# Substitutions in a minibinder against a metal-sulfur cluster assembly factor

The target was a metal-sulfur cluster assembly factor from Bacteroidota.

Target sequence: METKAPDTLERVLETLKYIIDPEIGINIVDLGLVYKVTAEEERIYIELTLTTKGCPMSGTITTATQQILKRMFPTHGIEVELVWWPMWSPELITDEGRRQLDKM

The 90-residue starting minibinder: SDEFSEDERSFMRYTERQLRRAEESGDEEVYEDALLSVFLQLRAFYEDGAMSDEMEEFAEEIADEFGLPDFFDDEDFDRFIDRFFERRSR

Structure prediction before any mutation:
């Protein structure tokens, strides 16, 4: 992590926190839905999962992610891929995500 | 369709709660973060063709109440995003 351009990767991760899972109301980073982020000079690659396969409203997560990243990183090609392995589980939720869920 | 409508109502309740909490915090950054998150989600519903009449009316009410731009206008969307992150780049 310290060997990469940390402000680009950090900026991507902070940007992804604006993307909310519409079924749960918690951002995708704190739900543990972001499996991989690769930030290269002209390319950003994201692997996302969803808490529930086939949920209609959660399908918008990919769209929202592509839209914000294309605008924030206009010199990069943006690739967002939905992946289903490993299966998501509540154990992937961050401490911050857990705290927000407890307040609900 | 009953499940979809309930999911929409849950999203609307979440959105109103988050915006109210952000407003009551008195923290401008927290408030702006909440506005961006809501704007992105409503825009994604529009782009995916998942915007029901009820959700569209809600989006218009939220935009009017909180001073958000037209969710359906690409130029307004771009300006809002640019302004938001230009402020944060300092």
């Amino acid at each position: 992590m310290e060997t990469k351009a940390p402000d680009t990767l950090e900026r991507v991760l902070e940007t992804l926190k604006y993307i909310i899972d519409p079924e749960i109301g918690i951002n995708i980073v704190d739900l543990g839905l972001v499996y991989k982020v690769t930030a290269e000079e002209e390319r950003i690659y994201i692997e996302l999962t969803l808490t529930t396969k086939g949920c209609p409203m959660s399908g918008t997560i990919t769209t929202a992610t592509q839209q914000i990243l294309k605008r924030m990183f206009p010199t990069h090609g943006i690739e967002v891929e939905l992946v289903w392995w490993p299966m998501w589980s509540p154990e992937l939720i961050t401490d911050e995500g857990r705290r927000q869920l407890d307040k609900m | 369709s009953d499940e979809f409508s309930e999911d929409e109502r849950s999203f609307m309740r979440y959105t109103e709660r988050q915006l109210r909490r952000a407003e009551e915090s008195g923290d401008e950054e927290v408030y702006e973060d909440a506005l961006l998150s809501v704007f992105l989600q409503l825009r994604a519903f529009y782009e995916d063709g998942a915007m029901s009449d009820e959700m569209e009316e809600f989006a218009e009410e939220i935009a009017d109440e909180f001073g958000l731009p037209d969710f359906f206008d690409d130029e307004d969307f771009d300006r809002f995003i640019d302004r938001f992150f230009e402020r944060r780049s300092r």

The site on the target joined two stretches. One included Y18, I20, P22 and the acidic E23. The other ran from P56 and M57 through helical T60, T63 and A64 to I68, R71 and M72. The binder met them mainly with helices 1, 2 and 4.

All structures and binding effects here were computed rather than measured. Each trial modified the best design so far, called the parent.

## Trial 1: F45M

The F45M variant was predicted to bind on par with the parent. On binder helix 2, F45 had rested against target P22, M57 and T60, whereas methionine kept only M57. A flexible hydrophobic side chain apparently could stand in for the ring, but without a gain, F45 stayed.

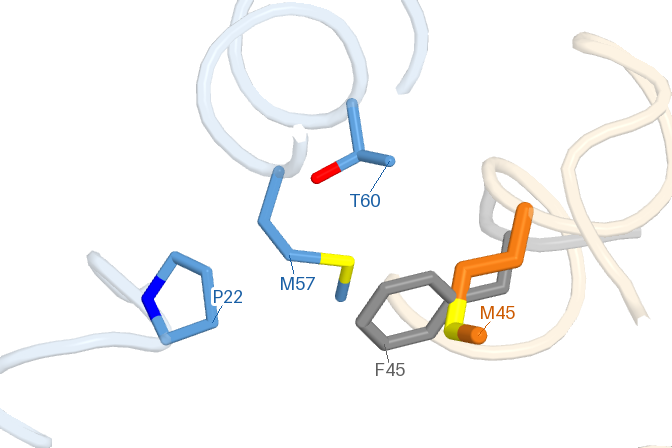
F45M beside target P22, M57 and T60, with the old side chain gray, the new one orange and target residues blue. These views use one predicted model apiece and draw its polar contacts as dashes; the text follows the consensus of the predictions, so the two can differ.

## Trial 2: Y14F/D78N

With Y14F/D78N, modeled recognition of the target improved. On helix 1, removing the tyrosine hydroxyl cost a hydrogen bond to the backbone of target G25, but the ring now touched I20 as well as G25. On helix 4, N78 lay against target R71 without the former salt bridge. Extra nonpolar packing may have helped, though neither substitution was tested alone. Both were carried forward.

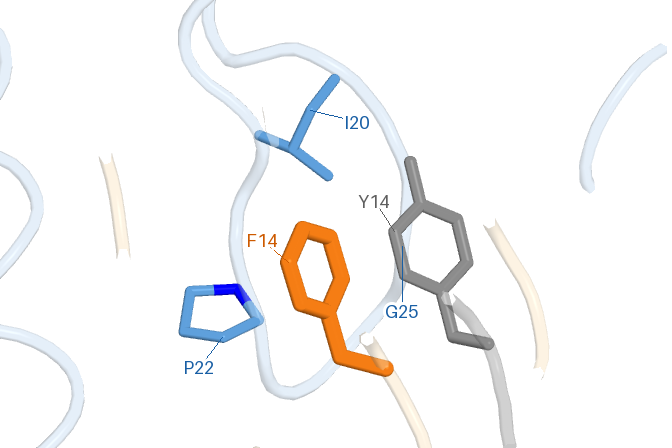
Y14F with target I20, P22 and G25.

## Trial 3: D48L

Carrying D48L, the binder was expected to bind much as before. The helix 2 aspartate had touched target T60 and hydrogen-bonded to T63, while leucine settled against G59 and T60. Hydrophobic contact may have offset the lost bond. The parent kept D48.

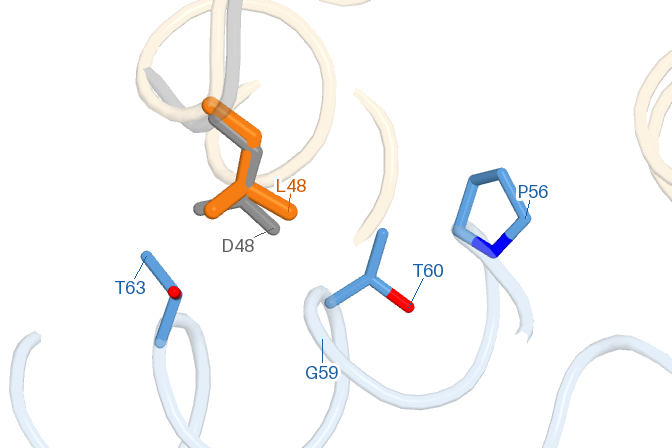
D48L with target P56, G59, T60 and T63.

## Trial 4: S37L

For S37L, predicted binding deteriorated sharply relative to the parent. The small helix 2 serine had sat against target I20, and the variant could not be placed reliably on the target. Leucine may have been too bulky for this spot, so S37 remained.

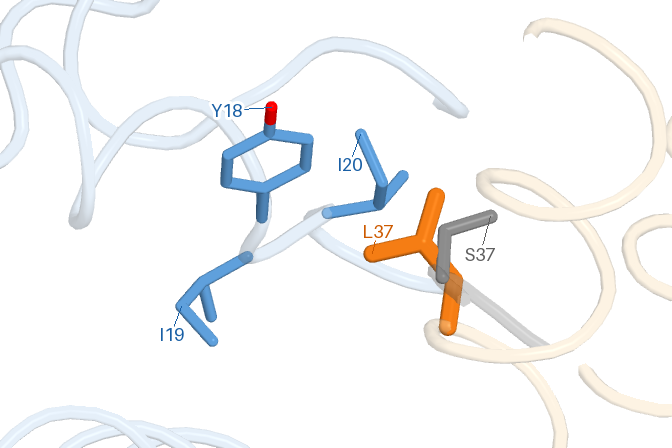
S37L with target Y18, I19 and I20.

## Trial 5: F14M/F45K/F77E

The computed affinity of F14M/F45K/F77E declined steeply. The binder shifted, and position 14 moved from target I20 and G25 to P22 and M57. Binder K45 only grazed target T60, where phenylalanine had covered M57 and T60. On helix 4, position 77 traded contact with target Q67 for a salt bridge to R71. Placing a charge at a hydrophobic contact was one plausible cost, but the effects could not be separated. All three were dropped.

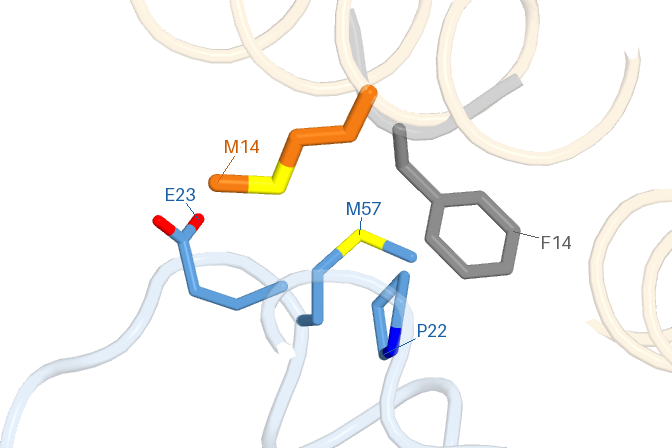
F14M with target P22, E23 and M57, the old binder laid onto the new pose.

## Trial 6: A44T

With A44T in place, the binder was predicted to bind far worse. On helix 2, threonine touched the same target residues as alanine (T60, T63 and A64), but nearby binder D48 lost its hydrogen bond to T63. The branched side chain may have disturbed a close fit between helices. Alanine was retained.

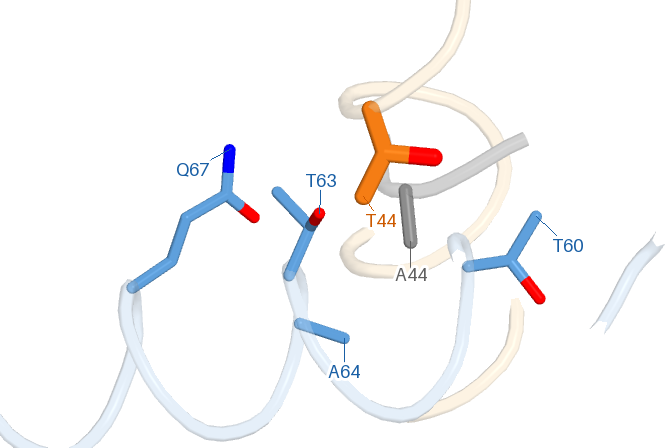
A44T with target T60, T63, A64 and Q67.

## Trial 7: D7F

The D7F variant showed much weaker predicted binding and was discarded. On helix 1, D7 had touched target M57 and sat near the like-charged E23. Phenylalanine removed that charge and added contacts with target P22 and P56, while binder Q41 lost its hydrogen bond to target T60. These contacts did not readily explain so large a drop.

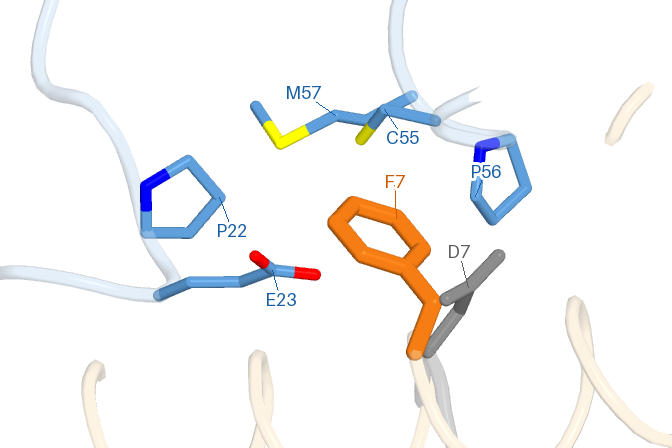
D7F with target P22, E23, C55, P56 and M57.

## Trial 8: F11I

Once F11I was made, modeled recognition improved. The helix 1 phenylalanine had contacted target P22 and M57. Isoleucine kept only M57, and binder D7 gained contact with target P56. The smaller side chain may have let the helix settle more comfortably. F11I joined the parent.

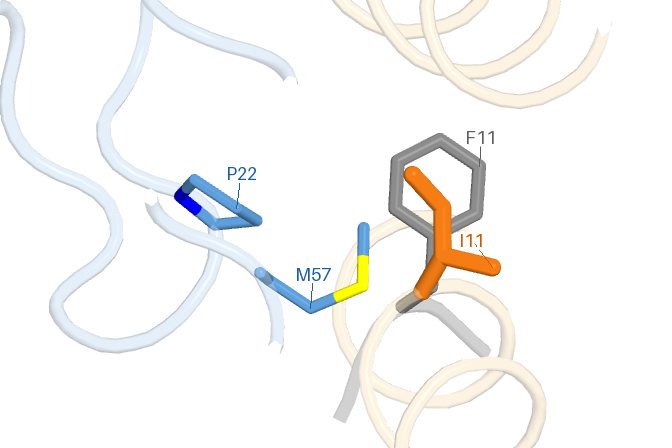
F11I with target P22 and M57.

## Trial 9: D33I

With D33I, the binder was expected to engage the target less readily. Both side chains lay against target Y18 from helix 2. Binder R88 gained contact with that tyrosine, but binder D7 and Q41 lost target M57 and P22, respectively. Added hydrophobicity beside an aromatic ring was apparently no advantage in itself, and D33 stayed.

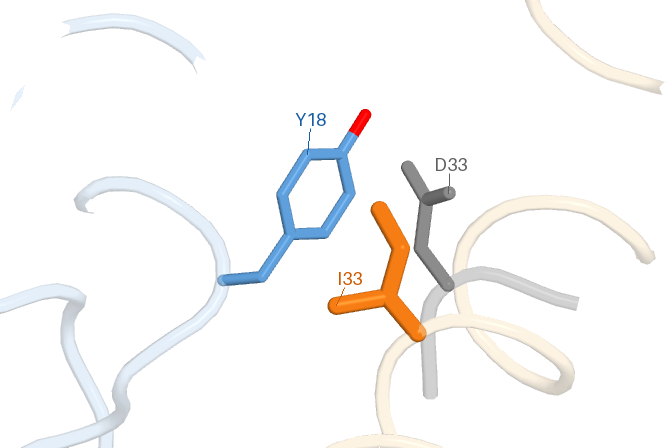
D33I with target Y18.

## Trial 10: I11L

For I11L, predicted binding was essentially unchanged. Leucine met target M57 just as isoleucine had, suggesting that this helix 1 position suited a medium-sized aliphatic side chain with either branching pattern. The parent kept I11.

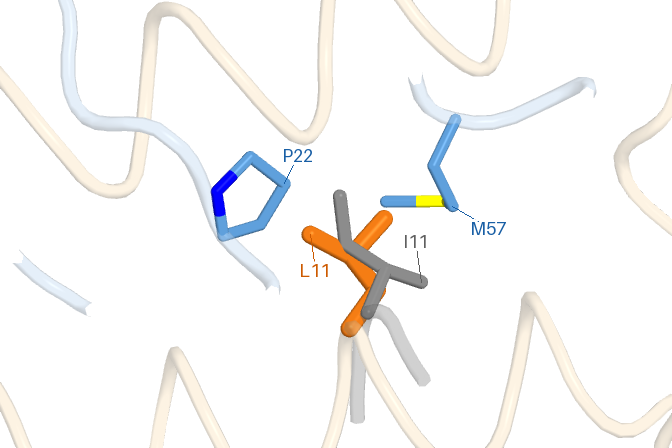
I11L with target P22 and M57.

## Trial 11: I81T/D82P/F85Y

Computed affinity for I81T/D82P/F85Y fell far below the parent's. On helix 4, I81 had touched target R71 and M72, D82 had formed a salt bridge with R71, and F85 had nestled among target Y18, I68 and M72. The variant gave no dependable binding pose. Proline can break a helix, and the other substitutions made hydrophobic contacts more polar, so any could have contributed. None was kept.

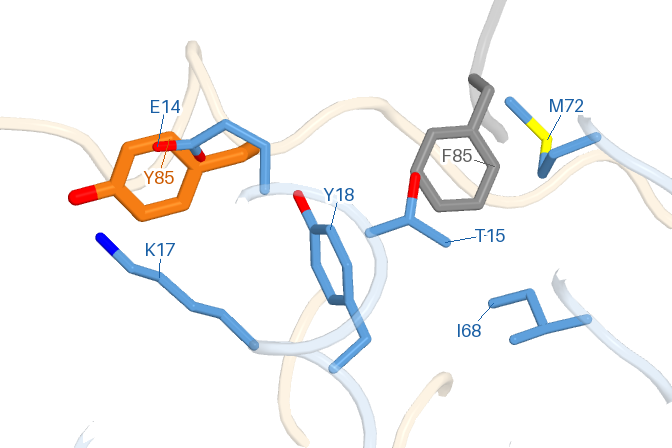
F85Y with target E14, T15, K17, Y18, I68 and M72, the variant laid onto the earlier design's pose.

## Trial 12: Q18E

With Q18E in place, the binder was predicted to bind about the same. This helix 1 glutamine had only brushed target I20 and G25, and glutamate brushed just G25. Elsewhere, binder S37 and D48 gained hydrogen bonds while Q41 lost its bond to target T60. The position seemed peripheral enough to accept a charge, and Q18 remained.

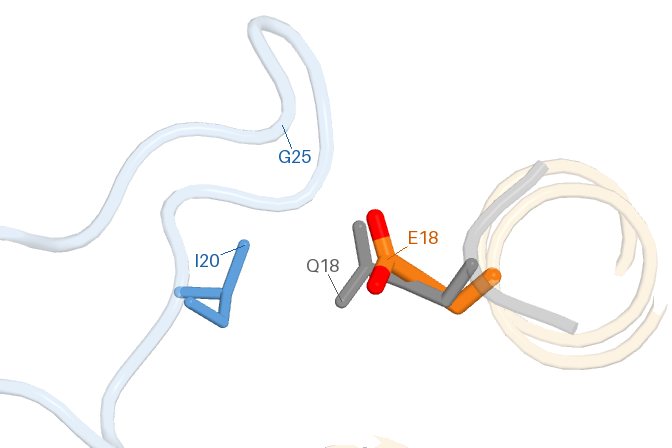
Q18E with target I20 and G25.

## Trial 13: F85Y

The F85Y variant was predicted to bind far more weakly. Tyrosine on helix 4 kept target M72 and hydrogen-bonded to target R11, but lost Y18 and I68. Accommodating the hydroxyl probably drew the ring out of its hydrophobic niche. This substitution alone could thus have sufficed for the decline in trial 11, without clearing its two companions. F85 stayed.

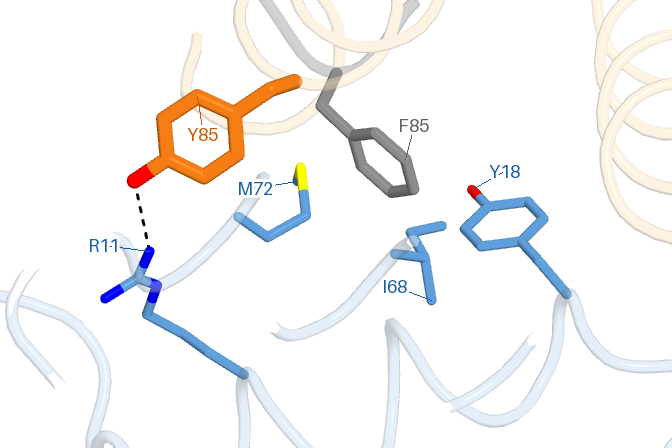
F85Y with target R11, Y18, I68 and M72.

## Trial 14: D7Y/A44Q/N78Y

When D7Y/A44Q/N78Y was made, modeled recognition deteriorated greatly, and no reliable complex emerged. In the parent, D7 had touched target P56 and M57, A44 had faced target T60, T63 and A64, and N78 had met target R71. Every replacement was larger. Crowding would fit the earlier D7F and A44T results, although no single cause was isolated. The parent was unchanged.

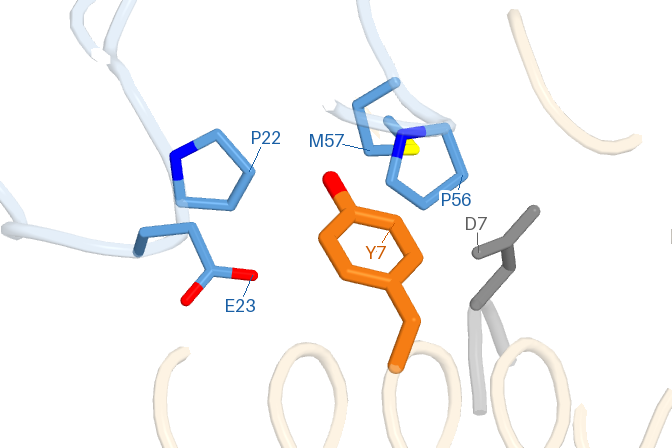
D7Y with target P22, E23, P56 and M57.

## Trial 15: A50K

Carrying A50K, the binder was expected to bind more readily. This loop alanine had made no consistent target contact, whereas lysine hydrogen-bonded to the backbone of target P56. Binder S37 and D48 also gained hydrogen bonds, to the target's Y18 backbone and T60, though binder D7 and Q41 lost some packing. Lysine's reach, these adjustments or both may have helped. A50K was carried forward.

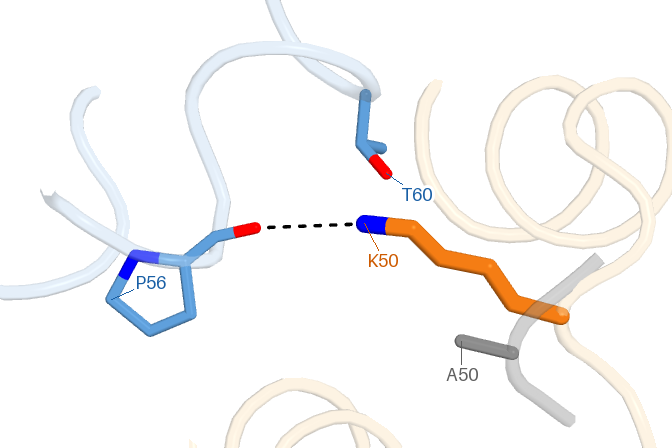
A50K with target P56 and T60.

## Trial 16: R21E/F45V/D82E

For R21E/F45V/D82E, predicted binding worsened greatly. On helix 1, position 21 lost a glancing contact with target G25. Valine at 45 gave up target M57 and only skimmed T60. Glutamate at 82 lost the salt bridge to target R71 despite retaining the charge, a reminder that length matters too. The losses may have compounded, and the set was discarded.

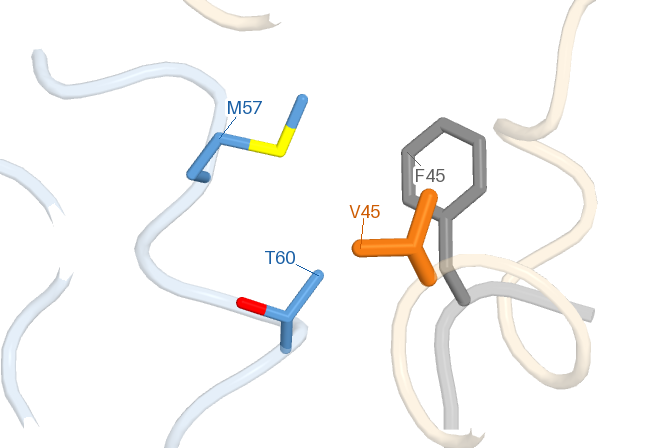
F45V with target M57 and T60.

## Trial 17: D7E/S10R/L40V

The computed affinity of D7E/S10R/L40V improved on the parent's. On helix 1, D7 and S10 had scarcely reached the target. Now E7 rested on target P56, while R10 lay along P56 and M57 and formed a salt bridge with E23. On helix 2, V40 kept target I68 and added A64. Charge pairing and snugger packing were both plausible contributors, and all three substitutions were kept.

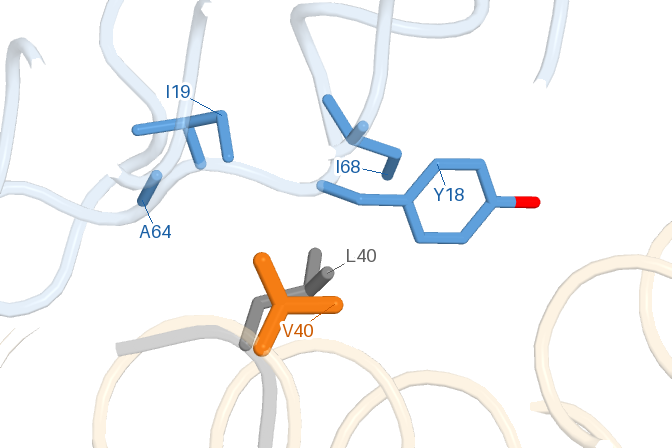
L40V with target Y18, I19, A64 and I68.

## The resulting design

The best design carried D7E/S10R/F11I/Y14F/L40V/A50K/D78N. It was predicted to bind far better than the start, with a confidently modeled interface.

Final sequence: SDEFSEEERRIMRFTERQLRRAEESGDEEVYEDALLSVFVQLRAFYEDGKMSDEMEEFAEEIADEFGLPDFFDDEDFNRFIDRFFERRSR

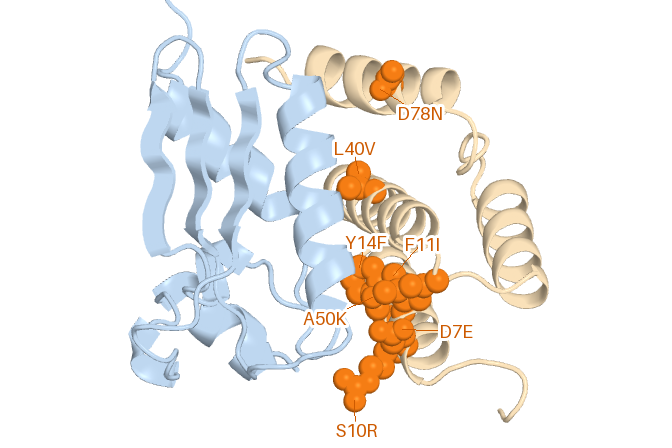
The whole final complex, with the target pale blue, the binder pale orange and side chains that differ from the start as orange spheres.

## What this target wants from a binder

The predictions favored small residues where binder helix 2 approached the target: serine at 37, by the Y18 backbone, and alanine at 44, against T63 and A64. Around them, they favored hydrophobic side chains. These were phenylalanine or methionine at binder position 45 and isoleucine or leucine at 11, both facing target M57, and phenylalanine at 85 among target Y18, I68 and M72.

Complementary charges completed the favored design, with binder R10 opposite target E23 and binder D82 opposite target R71, although neither was tested alone. Binder E7, F14, V40 and N78 likewise earned their places only in combinations. Lysine at 50 helped by itself, though its bond to target P56 did not persist in the final model.

The predictions argued against enlarging binder positions 37 or 44, placing an aromatic ring at 7 or isoleucine at 33, and adding a hydroxyl at 85. Lysine or valine at 45 and proline or glutamate at 82 were also suspect, on the weaker evidence of combined substitutions.